# Fitting a helical minibinder to a YdhG-like domain

How can a binder made of helices grip a surface that mixes aromatic rings, charged side chains and loops with exposed backbone? Nonpolar groups benefit from being covered, while polar groups need new partners when they lose their water. That is the problem posed by this YdhG-like domain-containing protein from Chitinophagaceae. All structures and binding effects here are computed rather than measured, and they may be mistaken.

Target sequence: MRGRVKSLHVKTIDEYIAAFPEPMQRVLSQIRETIHATAPPGVREAIRYSMPTFIFYGNLVHFAAFKHHIGFYPAPVGVEEFREELSGYRTGKGSVQFPLDEPMPLDLIARIVQYRVEQNRRNPTGNPPWYKPGIT

Starting binder, a 91-residue miniprotein: SVEETMEEARKIFEEMKKEFEEKLSKFKKGELTEKDMEELIEKIDAVIRVFVAIQAKTTSDKLTKLLYEQLWILYDMIMQIMAAIQKARNQ

Modelled complex:
């Protein structure tokens, strides 16, 4: 059954994207490509919390498709560097919504990814990208 | 019915929100462990999976709108927990 079963039982970002209509697939692919273009070598893909997830020294960023927006996580809410750029979007304490009826702010997404990369390098929540369990 | 499903979803969400607020506060006071907060993330993830499954099956605009709003907040709760854990590890 193609189509509308979002994120249920999906194991990869490919599977997640494939569950949506083609206009949404293009938006999700743009975000995915932007993250890969921005993050350093060794970034990994996963599905966590039923969301596309990128991993670099732990969870890096997540995003999810909603009917009228993309949810992007975490957002640097309360970070002065991002205050003006985030002021036009609906935010939670660690999240931002990017409306689908506006151009997707890929430059902002890239800057958030860069910020998150630096956070995770300084305060890792997971293994470095070169780590293999059981090898010392 | 749609109305019964909406009422059940609201109840589940409010219970999860209450537990989240209580445990996050306790964690910041040093009264809970990182493992306790990881277990809380697992509970929130379980609610997300249920809501995503309902979202995938419904044709109701009202239920869809409710679940999208609740899902957005549930994801934000997980982000707050992860940020709190990261901050505690930096101490």
């Amino acid at each position: 059954m193609r189509g509308r079963v979002k994120s249920l039982h999906v194991k990869t970002i490919d599977e997640y994207i494939a569950a949506f209509p083609e206009p949404m697939q293009r938006v999700l692919s743009q975000i995915r490509e932007t993250i890969h273009a921005t993050a350093p070598p060794g970034v990994r893909e996963a599905i966590r919390y039923s969301m596309p997830t990128f991993i670099f020294y732990g969870n890096l960023v997540h995003f999810a498709a909603f009917k009228h927006h993309i949810g992007f996580y975490p957002a640097p809410v309360g970070v002065e560097e991002f205050r003006e750029e985030l002021s036009g979007y609906r935010t939670g304490k660690g999240s931002v919504q990017f409306p689908l009826d506006e151009p997707m702010p890929l430059d902002l997404i890239a800057r958030i990814v860069q910020y998150r990369v630096e956070q995770n390098r300084r305060n890792p929540t997971g293994n470095p990208p070169w780590y293999k369990p059981g090898i010392t | 019915s749609v109305e019964e499903t909406m009422e059940e979803a609201r109840k589940i969400f409010e219970e999860m929100k209450k537990e989240f607020e209580e445990k996050l506060s306790k964690f910041k006071k040093g009264e809970l462990t990182e493992k306790d907060m990881e277990e809380l993330i697992e509970k929130i993830d379980a609610v997300i999976r249920v809501f995503v499954a309902i979202q995938a099956k419904t044709t109701s605009d009202k239920l869809t709108k409710l679940l999208y709003e609740q899902l957005w907040i549930l994801y934000d709760m997980i982000m707050q927990i992860m940020a709190a854990i990261q901050k505690a590890r930096n101490q």

The binder faces the target with its second and third helices. Every mutation is in the binder, and each design is compared with the running best, initially the starting sequence.

## I78->A and M82->K

Which binds more tightly, the design with I78->A and M82->K or the running best? The running best is predicted to, by a wide margin. Both original residues sit on helix 3 and rest against the target's loop residue Y49. Losing that nonpolar cover may be the problem, but the mutant has no reliable modelled pose, and this pair cannot separate the two effects.

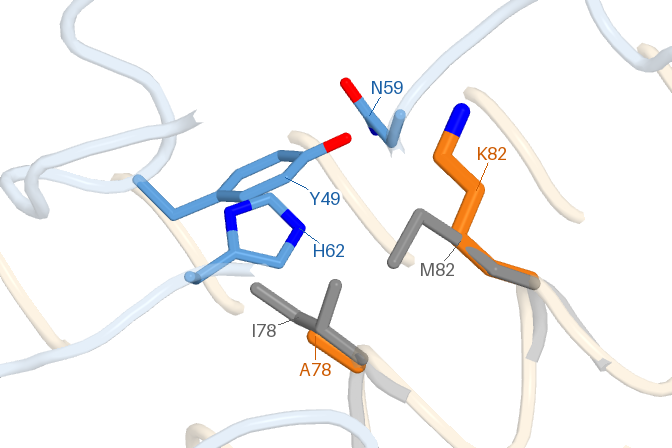
I78->A and M82->K, overlaid on the earlier design's pose near target Y49, N59 and H62, with old side chains gray, new ones orange and target residues blue. These views use one predicted model apiece and draw its polar contacts as dashes; only those that persist from model to model count as bonds in the text.

## E69->Q

Does E69->Q help or harm binding? Neither, really, in the prediction. On helix 3, E69 forms a salt bridge with the target's R90, whereas neutral glutamine finds no lasting partner. The bridge apparently adds little, as is common for charge pairs that compete with water.

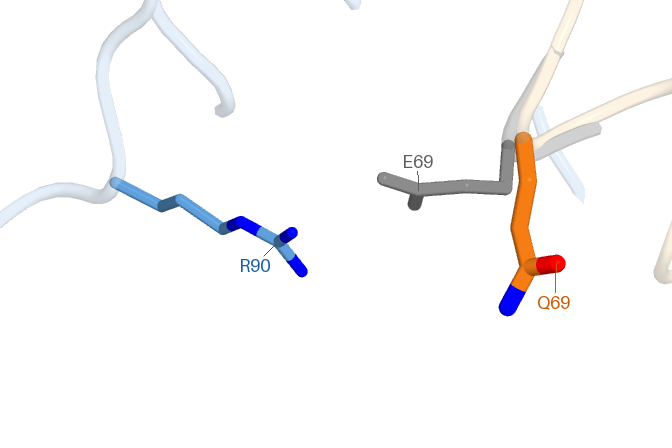
E69->Q beside target R90.

## W72->Y

Does the W72->Y design gain or lose affinity? Neither; predicted affinity is roughly conserved. The helix 3 tryptophan lies against target F66, Y73, R90, T91, G92 and Q97. Tyrosine keeps F66, Y73 and Q97 and adds a hydrogen bond to S95, which may offset its smaller footprint. Elsewhere, binder D76 stops packing against target S95, and binder Q86 leaves target T125.

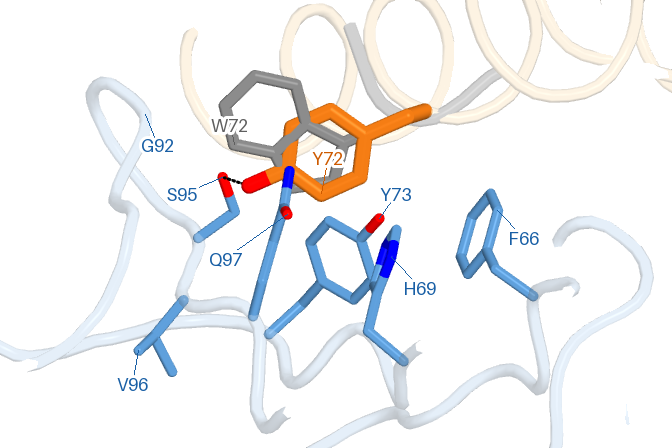
W72->Y among target F66, Y73, S95 and Q97.

## D45->Y

What does D45->Y do to affinity? It is predicted to lower it. This helix 2 position touches target Y49 either way, and tyrosine adds a hydrogen bond to S50. However, binder V52 now meets target R4, V5 and L8, while binder A53, Y68 and M79 lose target L8, K67 and P74, respectively. The larger ring may nudge the binder into a poorer overall fit.

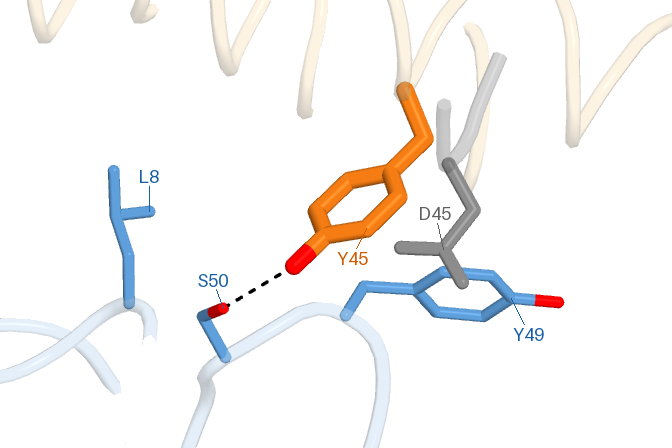
D45->Y near target L8, Y49 and S50.

## D76->Q and Q80->D

Is the design with D76->Q and Q80->D a tighter binder than the running best? No, it is predicted to be far weaker. From helix 3, D76 hydrogen-bonds to the backbone of target K93, G94 and S95, and to S95 itself, while Q80 leans on K93. A short carboxylate suits a loop offering backbone NH groups, so its loss is a plausible cause. With both mutations present and no dependable pose, that remains an inference.

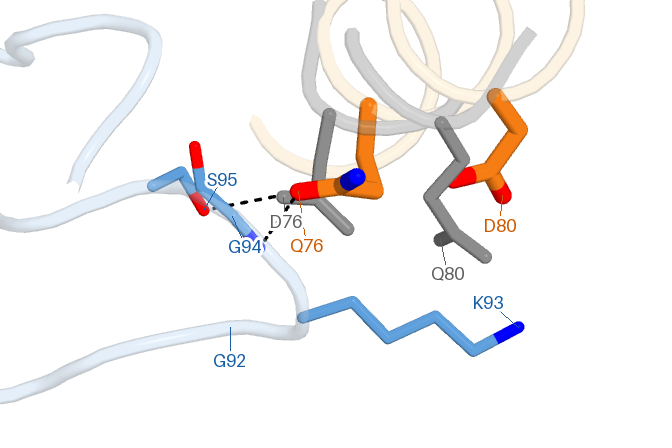
D76->Q and Q80->D at the target loop of G92, K93, G94 and S95.

## E38->F

Is E38->F a help or a hindrance? It is predicted to help. Glutamate at this helix 2 position has no consistent target contact, but phenylalanine settles against target P128, W130 and Y131. Proline and aromatic rings are good partners for a phenyl group, so the gain probably comes from burying additional nonpolar surface. F38 is carried forward into the new running best.

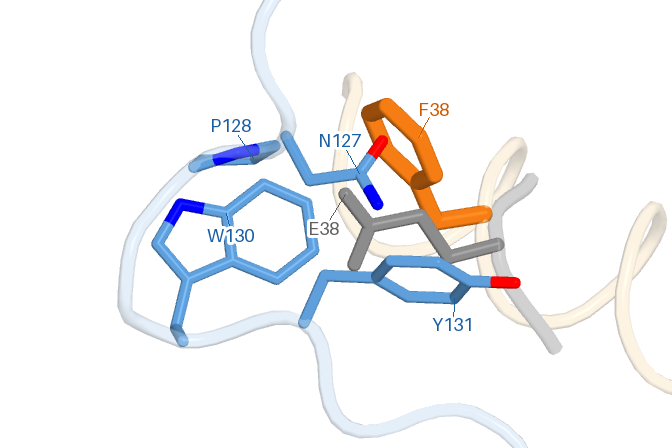
E38->F next to target P128, W130 and Y131.

## E42->G

Is affinity gained or lost with E42->G? Neither, as modelled. E42, on helix 2, only grazes target Y131, and glycine gives up even that, while binder V52 picks up target L8. The side chain seems to contribute little, and the running best keeps E42.

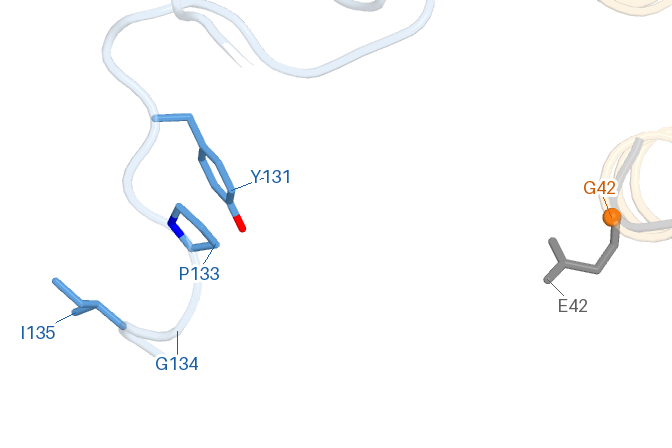
E42->G near target Y131, P133, G134 and I135.

## Y68->E

How does Y68->E affect affinity? Predicted affinity rises. Glutamate preserves this helix 3 position's packing against target F66 and K67 and adds a hydrogen bond to the K67 backbone. That bond, perhaps aided by a negative charge near the lysine, appears worth more than the aromatic ring. E68 joins F38 in the running best.

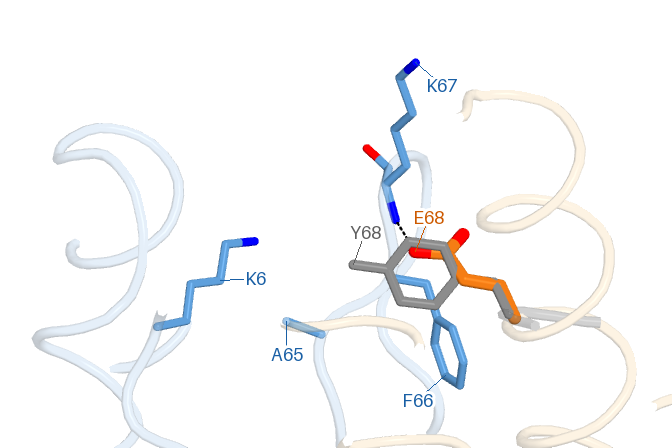
Y68->E beside target F66 and K67.

## D76->E and I78->T

Which holds the target more tightly, the design with D76->E and I78->T or the running best? The running best, with a large predicted lead. The longer E76 still bonds to the backbone of target K93 and G94 but loses the hydrogen bonds to S95. T78 still touches target Y49, with a smaller, more polar side chain.

Binder D45 gains a bond to target S50, binder M79 trades target P74 and G94 for Y49, and binder Q86 loses its bond to the target's N123 backbone. Keeping the charge at 76 does not protect this design, though either mutation could be responsible.

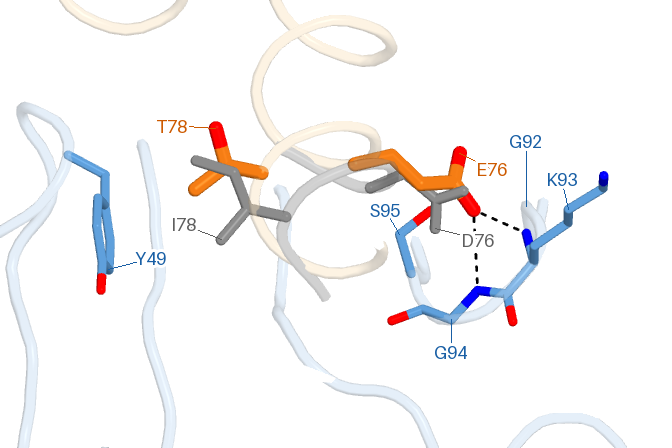
D76->E and I78->T with target Y49 and the loop from G92 to S95.

## I48->V and Q86->D

Do I48->V and Q86->D help or harm binding? They are predicted to harm it. On helix 2, I48 rests on target Y49, whereas valine only brushes Y49 and S50. On helix 3, Q86 hydrogen-bonds to target N120 and the N123 backbone, whereas aspartate retains only packing against T125. Binder L71 also gains target F66, and binder M79 loses G94. Both replacements are shorter, so lost reach at either position could explain the decline.

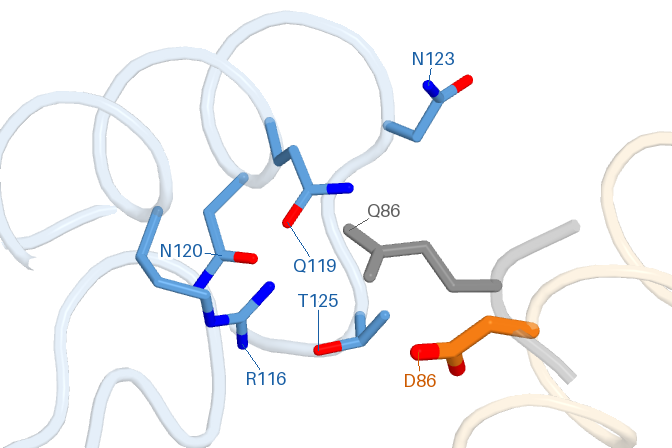
Q86->D near target R116, N120, N123 and T125.

## M82->K

Does the M82->K design gain or lose affinity? Predicted affinity stays about level. In the current running best, M82 has no persistent target contact. Lysine hydrogen-bonds to target Y49 and N127, perhaps just repaying the cost of shedding water. Binder Y75 gains target Y49, while binder N90 loses N123, and M82 is retained.

This points to I78->A as the likelier cause of the first design's predicted loss, although the binder has since changed at other positions.

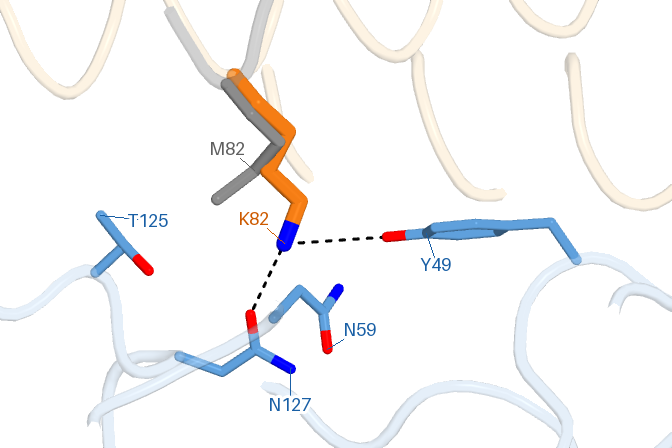
M82->K near target Y49, N59, T125 and N127.

## E68->W

What does E68->W do to affinity? It lowers predicted affinity sharply. Tryptophan still lies against target F66 and K67, and binder A56 gains target K6, but the hydrogen bond to the K67 backbone disappears. Tyrosine also lacked that bond and fared worse than glutamate, suggesting that this position favors a hydrogen-bond acceptor over a bulky ring.

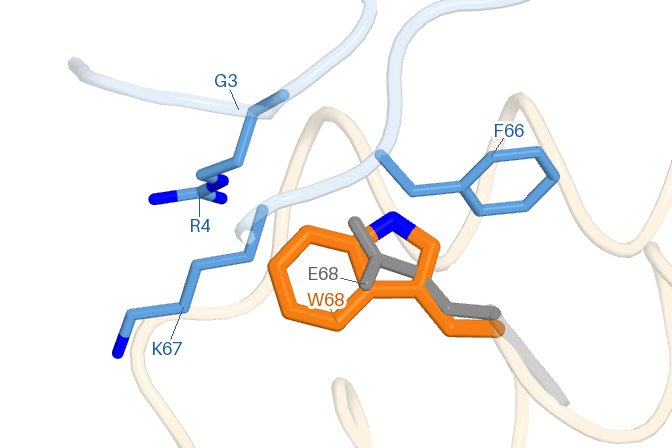
E68->W near target G3, R4, F66 and K67.

## I48->F

Does the I48->F design or the running best bind more tightly? The running best is predicted to be much tighter. Phenylalanine meets target S50 instead of Y49. Binder V52 and L71 gain target L8 and F66, respectively, while binder M79 loses G94. Valine also largely lost Y49, albeit in a double mutant, so isoleucine's particular size and shape seem to suit this spot.

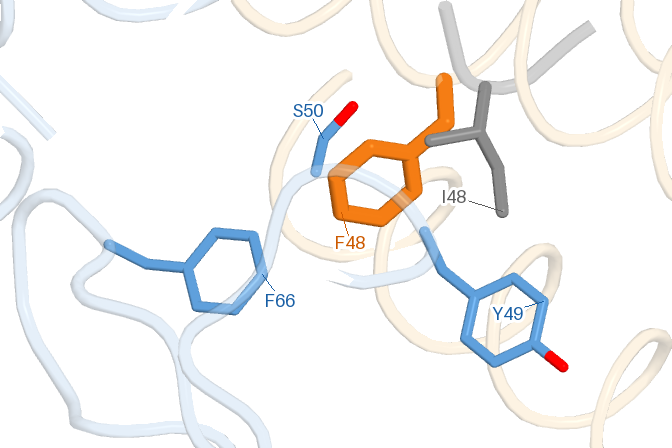
I48->F among target Y49, S50 and F66.

## A53->G

Does A53->G help or harm binding? The prediction shows no real difference. Removing this helix 2 methyl group ends its contact with target L8, which appears to be a dispensable part of the interface. The running best keeps A53.

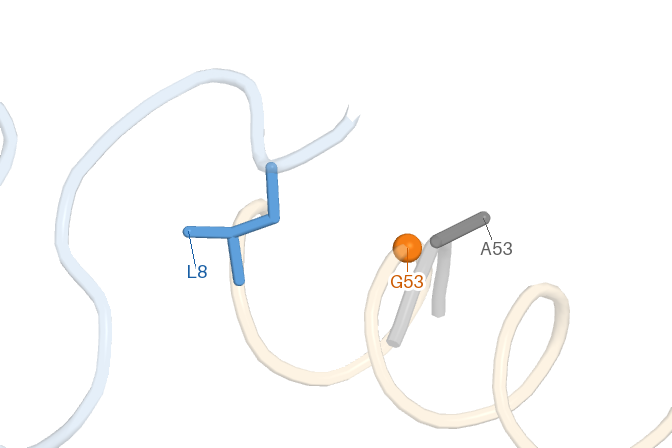
A53->G beside target L8.

## Y75->R and M82->E

Is affinity gained or lost with Y75->R and M82->E? It is predicted to be gained. On helix 3, Y75 sits against target M51, F66 and Y73. Arginine gives up F66, keeps the other two and hydrogen-bonds to the backbone of Y49 and S50. Its long stem can pack while its tip donates to carbonyl oxygens.

E82 hydrogen-bonds to target Y49 and N59, where methionine had no regular partner, and binder M79 also reaches Y49. The new polar bonds probably matter, but neither mutation can take sole credit. Both enter the running best.

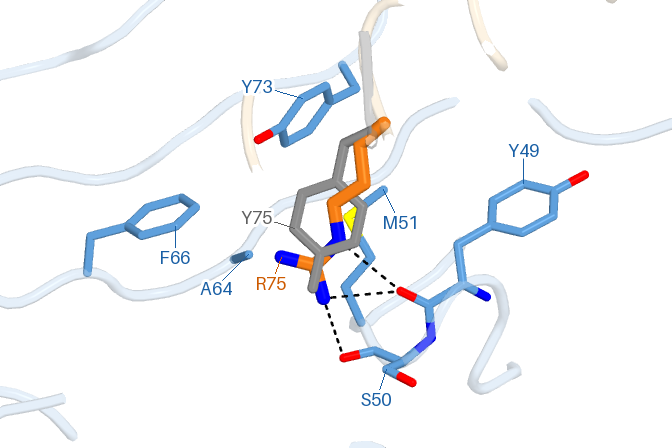
Y75->R with target Y49, S50, M51, F66 and Y73.

## W72->E and Q80->M

What do W72->E and Q80->M do to affinity? Nothing meaningful; predicted affinity holds steady. Glutamate gives up tryptophan's contacts with target R90, T91, G92 and S95, but touches F66, Y73 and Q97 and hydrogen-bonds to Y73. M80 leans on target K93 as glutamine did, and binder E69 loses its salt bridge to R90. Position 72 again looks adaptable, though the two mutations could be offsetting each other. Neither is kept.

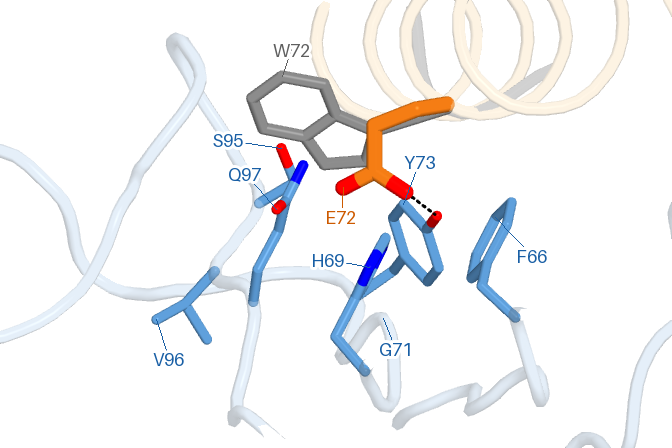
W72->E among target F66, Y73, S95 and Q97.

## What does this target want from a binder?

The best design overall carries E38->F, Y68->E, Y75->R and M82->E. It is predicted to bind far better than the starting sequence, with a confidently modelled interface.

Final binder sequence: SVEETMEEARKIFEEMKKEFEEKLSKFKKGELTEKDMFELIEKIDAVIRVFVAIQAKTTSDKLTKLLEEQLWILRDMIMQIEAAIQKARNQ

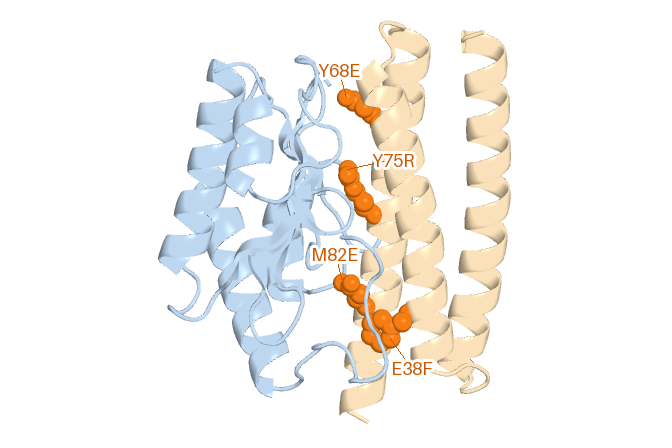
The final complex, with the target pale blue, the binder pale orange and side chains that differ from the start shown as orange spheres.

The predictions favor close nonpolar packing on the target's rings. Binder I41, D45, I48, I78 and M79 surround target Y49, with isoleucine best supported at 48 and probably preferred at 78. An aromatic side chain at binder position 38 extends the interface to target P128 and W130.

They also favor polar side chains that reach exposed target backbone: glutamate at 68 for K67, aspartate at 76 for the K93 to S95 loop, arginine at 75 for Y49 and S50, and glutamine at 86 for N123. Glutamate at 82 adds bonds to target Y49 and N59. The evidence for D76, R75, E82 and Q86 comes from paired mutations and is less certain.

Binder positions 42, 53, 69, 72 and possibly 80 tolerate the replacements tried, even though W72 covers a broad patch. The predictions argue against large rings at 45, 48 and 68, and more tentatively against shrinking I78 or Q86 or lengthening D76.